# A three-helix minibinder on a bacterial L-threonylcarbamoyladenylate synthase: residue swaps at the interface

The target was L-threonylcarbamoyladenylate synthase from Acholeplasmataceae, an enzyme that takes part in making a modified base of transfer RNA. The binder was a minibinder of 69 residues.

Target sequence: MNVIIFPTDTVYGMGTSYKNKVGIKRIYEIKGRDFNKPLAILISDLDQIKEDAYIHESAYKLASKFWPGGLTMILKSKEAYALESGEKTIAVRVPNHPTAINLIHQYGPLKTTSVNYSNEAPMNDYESIVKVFGNQVDKVYVNHEKISTVSSTVLDLTQEEPAIIRLGEITLDDIQQVLRK

Starting binder sequence: QTEEDAIAAVDGEAPNRVYFRELALEAIDRVRRGEESFSREELEAMIEAAEFFGLPDVRDALRELLRAL

Backbone model:
Amino acid sequence: MNVIIFPTDTVYGMGTSYKNKVGIKRIYEIKGRDFNKPLAILISDLDQIKEDAYIHESAYKLASKFWPGGLTMILKSKEAYALESGEKTIAVRVPNHPTAINLIHQYGPLKTTSVNYSNEAPMNDYESIVKVFGNQVDKVYVNHEKISTVSSTVLDLTQEEPAIIRLGEITLDDIQQVLRK
Amino acid sequence: QTEEDAIAAVDGEAPNRVYFRELALEAIDRVRRGEESFSREELEAMIEAAEFFGLPDVRDALRELLRAL
């Protein structure tokens, strides 16, 4: 099992390699999370998942402008990934945090969730996280960066027209400006 | 609304369980017709997905394919 807890530019994440089924199941067990609720995947670039998802030109344009940063893009899964994961969509973001990026370089894409029990607020304090979850995971990484207040925008790119599902710091106008010709 | 709730909302009321079941049954049919093959690792991943969603008919069919390797 290789479940880790690490800082990001939003909140601390609890994650594992995105194809590590044992680790993924362990994350759901630790959190008491509904197995029907998918996890986001933290990546270093879209090409890491080009065999897993349909990636339209608009996703590359948005990634070029907003990543690393507070934009989560939801893409349609390719059949191979859907069969392996059971997931019809893949939600991805490049985090703006050196610890998270280094871990993605080491382990590849990371299926990641916030550090909390289900229905509780995310924890973002290293000492508190170690106290509650430290014995349940392989490692808790220290945050050496300033505490971030970035609020992510969740953008659905599975349909012909992009749609904001959750508004964060990146606005619809910001997105439309990138996509216009 | 949290980021994770927003991600789940895109799936709607037709959850991944229904989607996966149909997709897996079609893939199993292709294997049985000799039109596709899966590695041991791929079949094991699909079995875990079937167990995750509580789909014993799909799981059992996949286990049959795995035993035939």

The binder used three helices. Helix 1 lay over a nonpolar patch of the target: I7 packed on target A40, I74 and A91, V10 on I74, D156 and I165, and A6 on V154, I165 and R166. At the edge of this patch, binder E3 hydrogen-bonded to target T72 and S152, while E4 formed salt bridges with K31 and R33 and hydrogen-bonded to T113. Around target K88, binder D11 and A14 made backbone hydrogen bonds, and the side chain of N16 bonded to the K88 backbone. Helix 2 ran along target A82, L83 and E79 through Y19, F20, L23, A27 and R30. Helix 3 added A45, M46, E48, F52 and F53, near target E84, L83, K21, Y28, F35 and G86.

Every structure and outcome below was computed: the effects come from a prediction model's scoring of the interface, and no experiment has confirmed them. Each step altered the parent, the best design so far, and a swap was carried forward only if the result was superior by that score.

Step 1. The swaps were I7→L in helix 1 and R30→H in helix 2. Together they were inferior by the score, and the parent stayed. L7 kept the contacts of I7 with target A40, I74 and A91 and added P38 and L39. R30 had formed a salt bridge with target E79, whereas H30 held no lasting contact. The lost charge pairing may have mattered, but the two swaps were not separated.

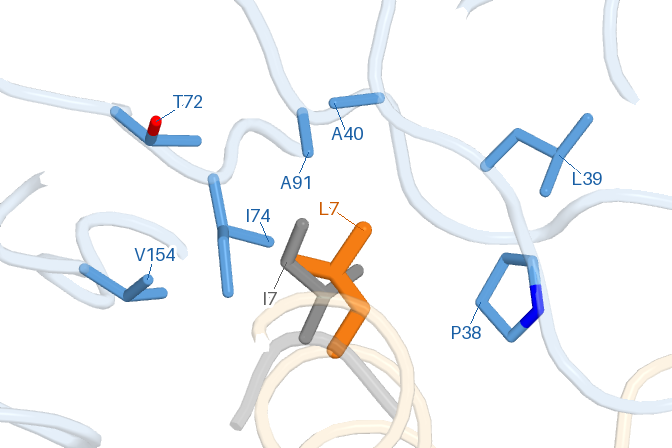
Binder swap I7→L beside target P38, A40, I74 and A91, with the old side chain gray, the new one orange and target residues blue. These views use one predicted model apiece and draw its polar contacts as dashes; a bond that most other predictions lack is treated as absent in the text.

Step 2. N16→F and A24→E, both in helix 2, were tried together. The predicted effect was strongly negative, and neither was kept. N16 had packed on target G86 and E87 and hydrogen-bonded to the K88 backbone; A24 had only grazed L83. The model no longer placed the binder with confidence, so the new contacts cannot be read. Phenylalanine cannot replace the side-chain hydrogen bond of N16, a plausible part of the loss, though E24 may have contributed.

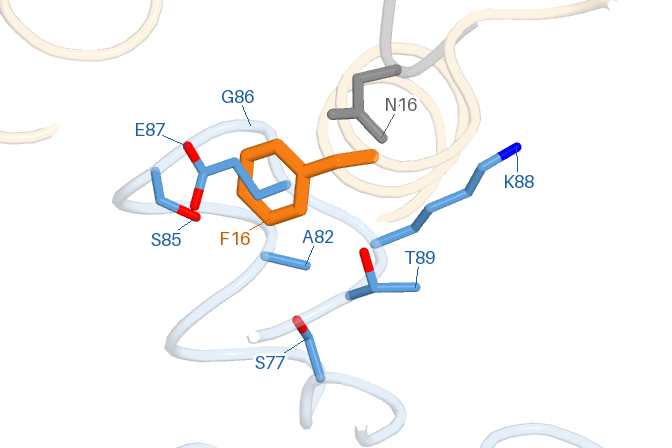
Binder swap N16→F, laid onto the earlier design's pose, near target G86, E87 and K88.

Step 3. F38→W changed a loop residue between helices 2 and 3. The calculation disfavored it, and F38 remained. Both side chains packed on target L83, so the listed contacts do not explain the result. The larger tryptophan may simply have fitted less well.

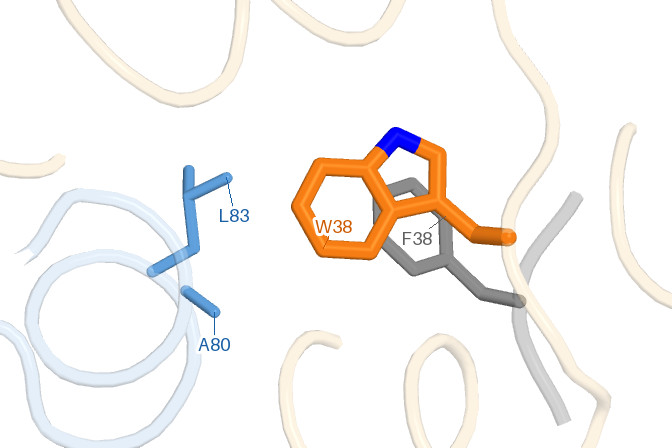
Binder swap F38→W beside target A80 and L83.

Step 4. Y19→E was made in helix 2. Predicted affinity decreased, so Y19 was retained. The tyrosine had packed on target A82 and K88; E19 formed a salt bridge with K88 but lost A82. Elsewhere, binder E3 lost its packing on target V154 and R166, and E4 moved from R33 towards F35 and K37. One new charge pair apparently did not repay the loss of a broad aromatic surface.

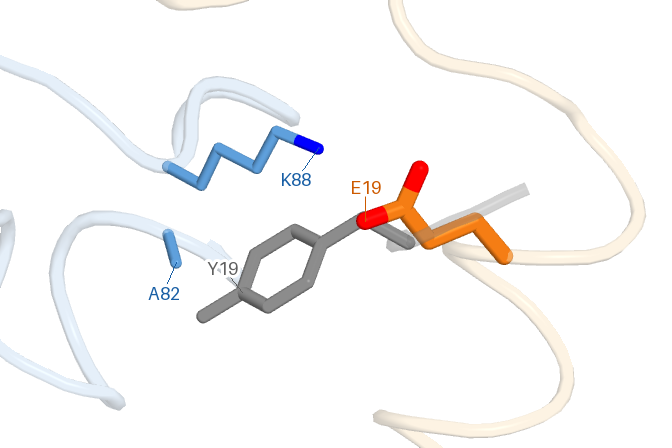
Binder swap Y19→E beside target A82 and K88.

Step 5. E3→G in helix 1 was paired with R30→Q in helix 2. The pair was predicted to be very harmful and was dropped. E3 had hydrogen-bonded to target T72 and S152 and packed on V154 and R166, while R30 had bridged to E79. The predicted placement became unreliable. Glycine has no side chain to replace the bonds of E3, and glutamine has no charge to pair with E79; either loss could have counted.

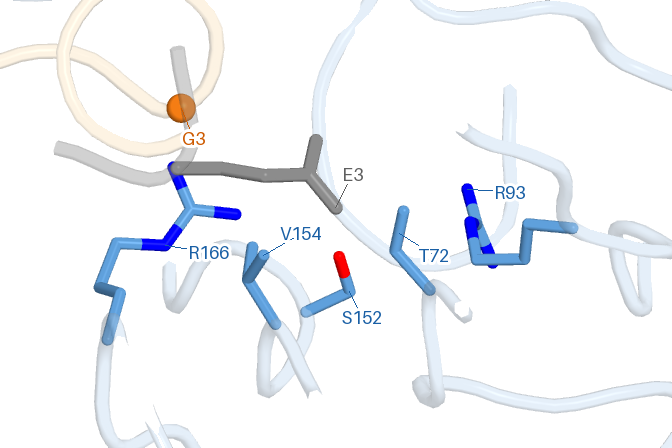
Binder swap E3→G near target T72, S152, V154 and R166.

Step 6. R30→P in helix 2 came with E48→R in helix 3. By the score this double swap was far inferior, and the parent stood. R30 had paired with target E79, and E48 had packed on K21. Again the model gave no dependable placement. Proline tends to break a helix, and R48 would have put a positive charge near a lysine, so both swaps are suspect and neither can be singled out.

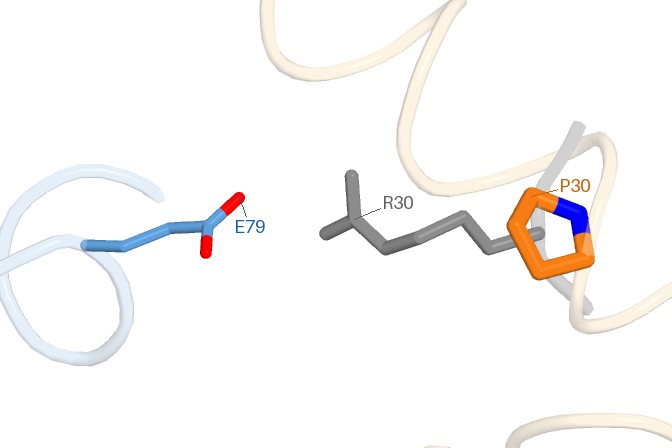
Binder swap R30→P, laid onto the earlier design's pose, near target E79.

Step 7. A9→E and D11→N were made together in helix 1. Predicted affinity increased, and the double swap became the new parent. A9 had hardly reached target I165, while E9 packed on it. N11 kept all the contacts of D11: the backbone hydrogen bond to K88, the packing on K88 and the hydrogen bond to T89. The longer side chain at position 9 may have helped, but the shares of the two swaps remain unknown.

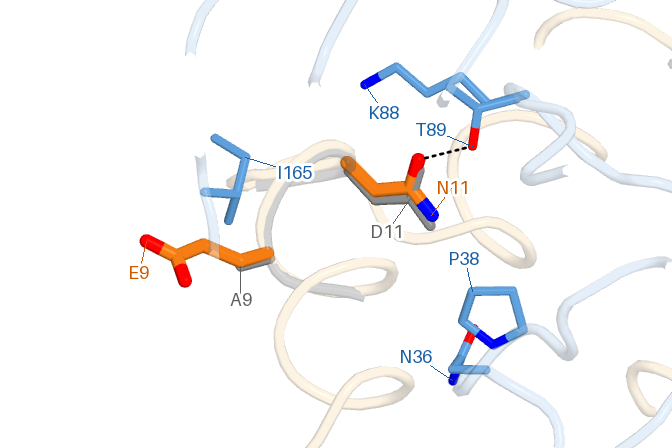
Binder swaps A9→E and D11→N near target I165, K88 and T89.

Step 8. A49→V was made in helix 3. The calculation strongly favored it, and V49 entered the parent. A49 had made only marginal contact with target K21, L83, E84, S85 and G86; V49 packed on S85. Some contacts were lost elsewhere, among them binder Y19 with target A82 and F52 with I24. A slightly larger nonpolar side chain may have filled space better, although one added contact hardly accounts for so large an effect.

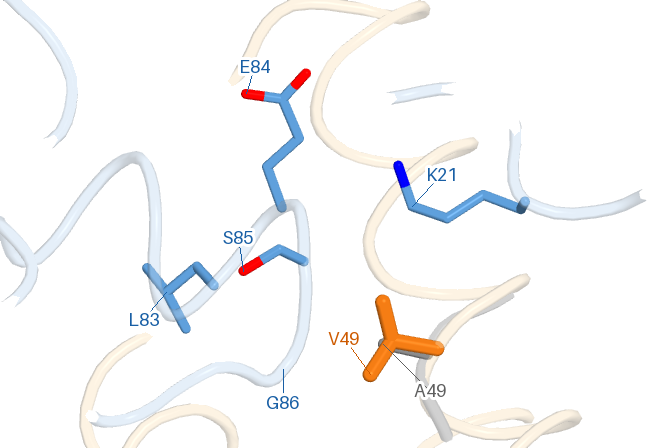
Binder swap A49→V near target K21, L83, E84, S85 and G86.

Step 9. F20→Y in helix 2 and F53→Y in helix 3 were tested together. They were predicted to be harmless, but brought no gain and were not carried forward. Y20 kept the packing of F20 on target L83 and G86. Y53 kept that of F53 on F35 and G86 and added a hydrogen bond to the G86 backbone. Tyrosine preserves the aromatic ring, which probably explains the tolerance.

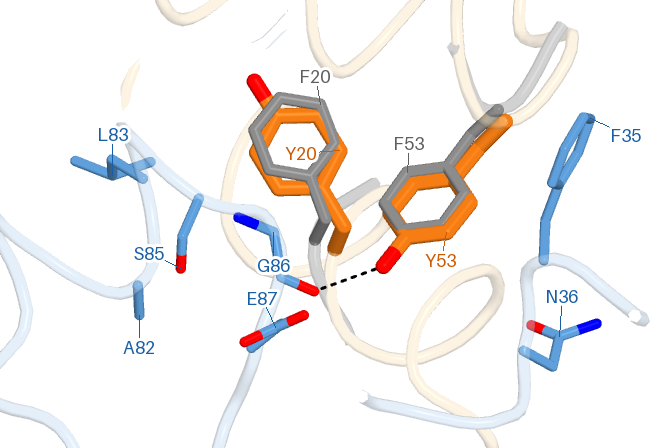
Binder swaps F20→Y and F53→Y near target L83, G86 and F35.

Step 10. N16→Y was tried alone in helix 2. The predicted effect was negative and large, and N16 stayed. In the parent, N16 packed on target G86 and hydrogen-bonded to E87 and to the K88 backbone. Y16 packed on E87 and K88 but made none of those bonds, and the backbone hydrogen bonds from binder N11 and A14 to K88 vanished too. The bulky ring probably disturbed this closely bonded corner.

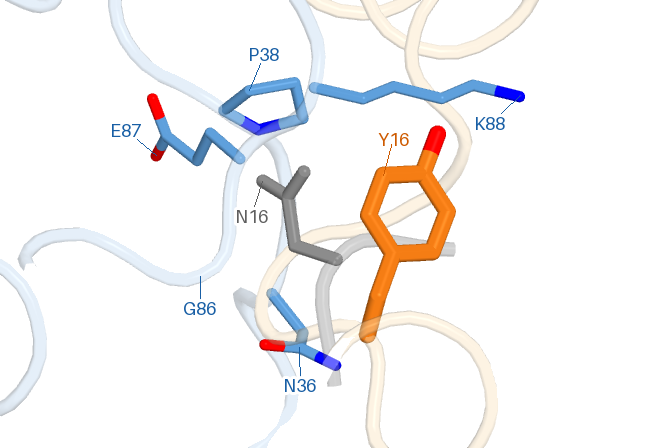
Binder swap N16→Y near target G86, E87 and K88.

Step 11. F53→Y was repeated by itself in helix 3. By the score it was neither superior nor inferior, and F53 was kept. Y53 hydrogen-bonded to the backbone of target G86 and still packed on that residue, but lost its packing on F35. The added polar contact may have offset the lost one.

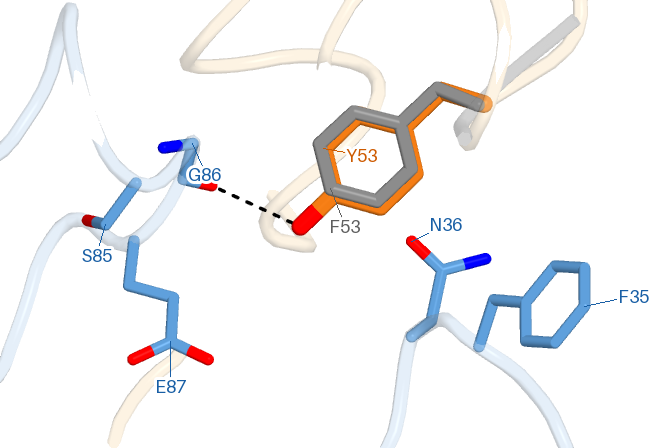
Binder swap F53→Y near target F35 and G86.

Step 12. E4→D in helix 1 was combined with F20→Y in helix 2. The combination was disfavored by the calculation and set aside. D4 formed a salt bridge with target R33 and kept a hydrogen bond to T113, but lost the one to the S114 backbone. Y20 kept its packing and gained a hydrogen bond to the L83 backbone. The shorter acid may have reached less far; F20→Y had looked harmless beside F53→Y, which points towards E4→D without proving it.

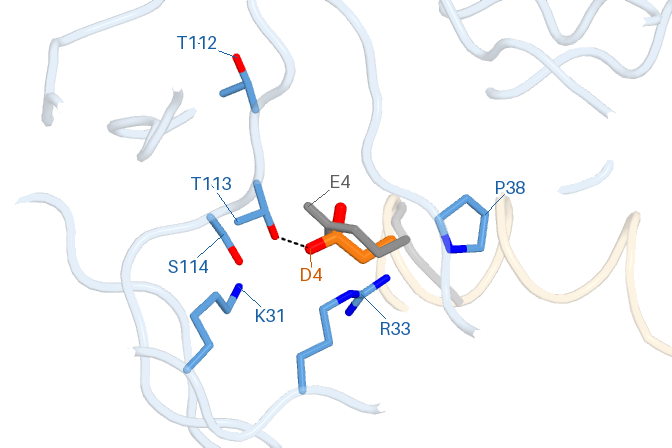
Binder swap E4→D near target R33, T113 and S114.

Step 13. D5→E was made in helix 1. Predicted affinity was essentially unchanged, and D5 remained. Both acids formed a salt bridge with target K37, and E5 also packed on it. Keeping the negative charge was probably what made the swap tolerable.

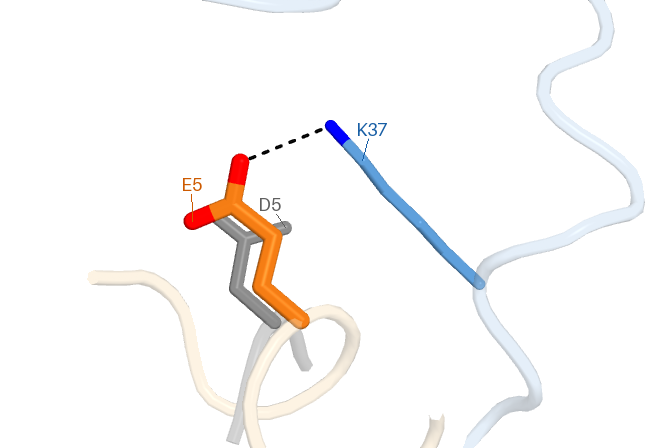
Binder swap D5→E beside target K37.

Step 14. A6→K in helix 1 was joined by P15→Q in the loop before helix 2. Together they were predicted to be severely harmful, and the parent was unchanged. A6 had packed on target V154, I165 and R166; K6 kept only R166, a residue of like charge. Q15 gained contacts with E87, K88 and T89, but the whole binder sat differently. A lysine in a nonpolar spot beside an arginine is a likely cause, though P15→Q was never tested apart.

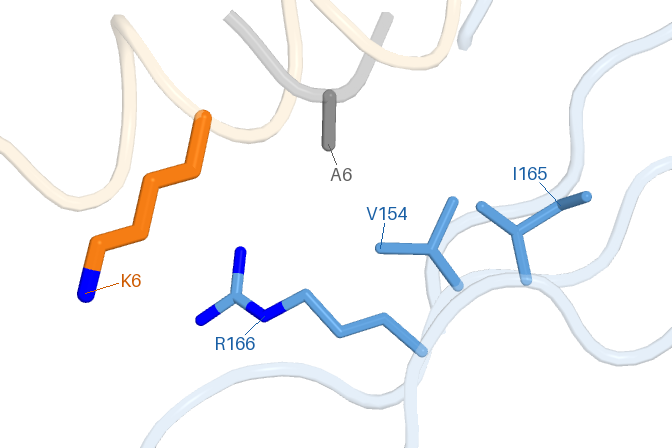
Binder swap A6→K near target V154, I165 and R166.

Step 15. E9→V in helix 1 and N16→Q in helix 2 were paired. The design was much inferior by the score and was rejected. V9 still packed on target I165. Q16 kept the hydrogen bond to the K88 backbone but lost the one to E87 and the packing on G86. Glutamine has the same amide group on a longer chain, so size may matter at position 16, but a share for E9→V cannot be excluded.

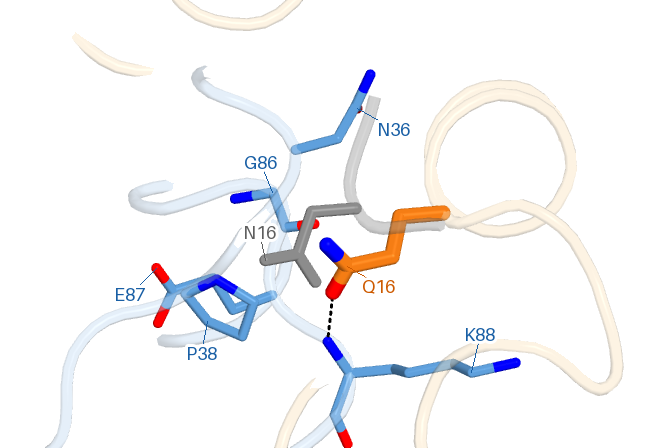
Binder swap N16→Q near target G86, E87 and K88.

Step 16. T2→W, near the start of the chain, accompanied F52→I in helix 3. The predicted effect was close to nil, and the parent was left as it was. W2 packed on target S114, N116 and P122, where T2 had only brushed R166. I52 kept F35 but lost K25 and Y28. New aromatic packing at one end may have balanced lost packing at the other.

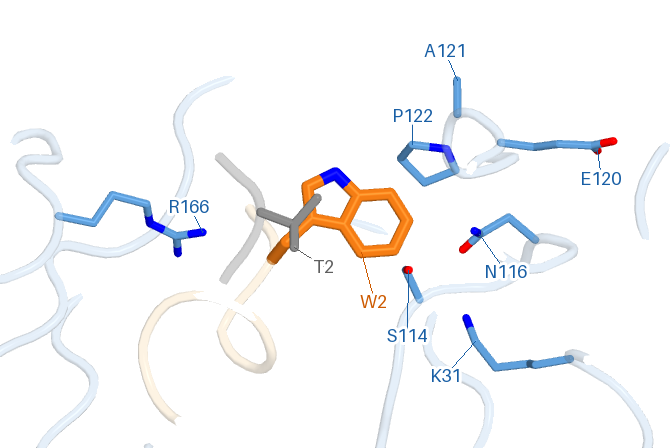
Binder swap T2→W near target S114, N116, P122 and R166.

Step 17. E4→D in helix 1 was tried with Y19→W in helix 2. The calculation disfavored the pair strongly, and both original residues stayed. D4 again lost the hydrogen bond to the backbone of target S114. W19 gained packing on A82 and E87 and kept K88, yet neighboring binder N16 lost its packing on G86 and its bond to the K88 backbone. The bulk of tryptophan may have crowded N16, but the swaps were not separated.

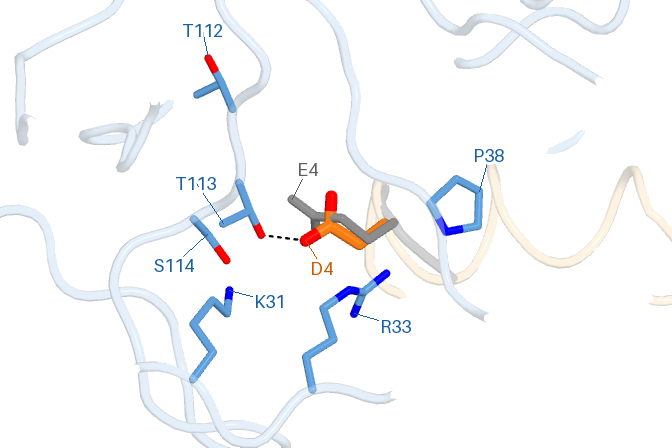
Binder swap E4→D near target R33, T113 and S114.

Step 18. F20→Q and R30→E were placed together in helix 2. Predicted affinity decreased sharply, and neither was carried forward. F20 had packed on target L83 and G86, and R30 had bridged to E79; Q20 and E30 held no steady contacts, and the binder shifted. Lost nonpolar surface and a negative charge facing E79 are both plausible reasons.

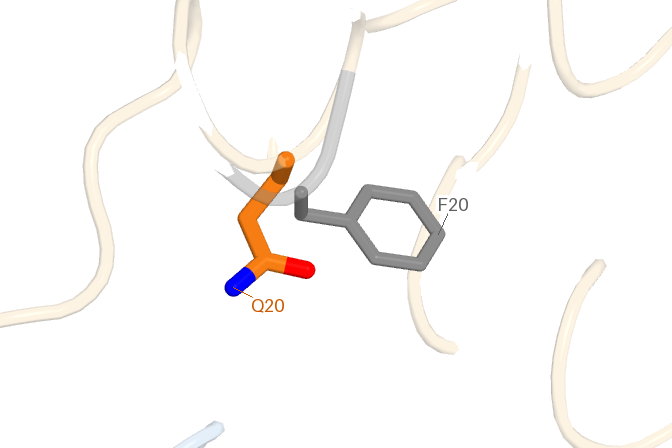
Binder swap F20→Q, with the old binder laid onto the new pose.

The best design overall was the parent set at step 8, which carried A9→E, D11→N and A49→V. By the score it was far superior to the starting design.

Final binder sequence: QTEEDAIAEVNGEAPNRVYFRELALEAIDRVRRGEESFSREELEAMIEVAEFFGLPDVRDALRELLRAL

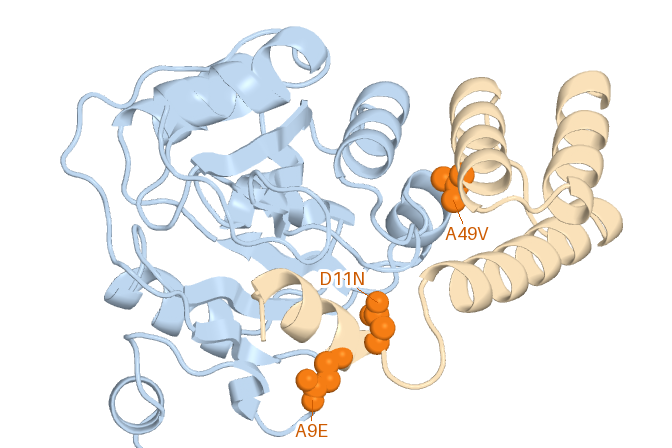
The whole final complex, with the target pale blue, the binder pale orange and the side chains that differ from the start shown as orange spheres.

What this target wants from a binder, as far as the predictions show, is a nonpolar core with well-placed polar contacts around it. Small or branched nonpolar residues at binder positions 6, 7 and 10 suit target I74, A91, V154 and I165; lysine at position 6 is best avoided. Acids are favored at positions 3, 4 and 5, near target T72, T113 and K37. At position 5 either acid served, whereas at position 4 glutamate seems preferable to aspartate, which did poorly twice, each time with a partner.

Position 16 is the most demanding. The predictions favor asparagine there, beside target G86, E87 and K88; phenylalanine, tyrosine and glutamine all fared far worse, though only tyrosine was tested alone. Over target L83 and G86, an aromatic residue is favored at position 20, and phenylalanine rather than tryptophan at position 38. Tyrosine suits position 19, and either phenylalanine or tyrosine suits position 53. Valine is strongly favored over alanine at position 49. Arginine at position 30 fits target E79, and all four replacements came with losses, though always alongside another swap. Glutamate at position 9 and asparagine at position 11 are favored as a pair, their separate worth untested.

The predictions speak against bulk near K88, positive charge beside R166, and the loss of aromatic surface over L83.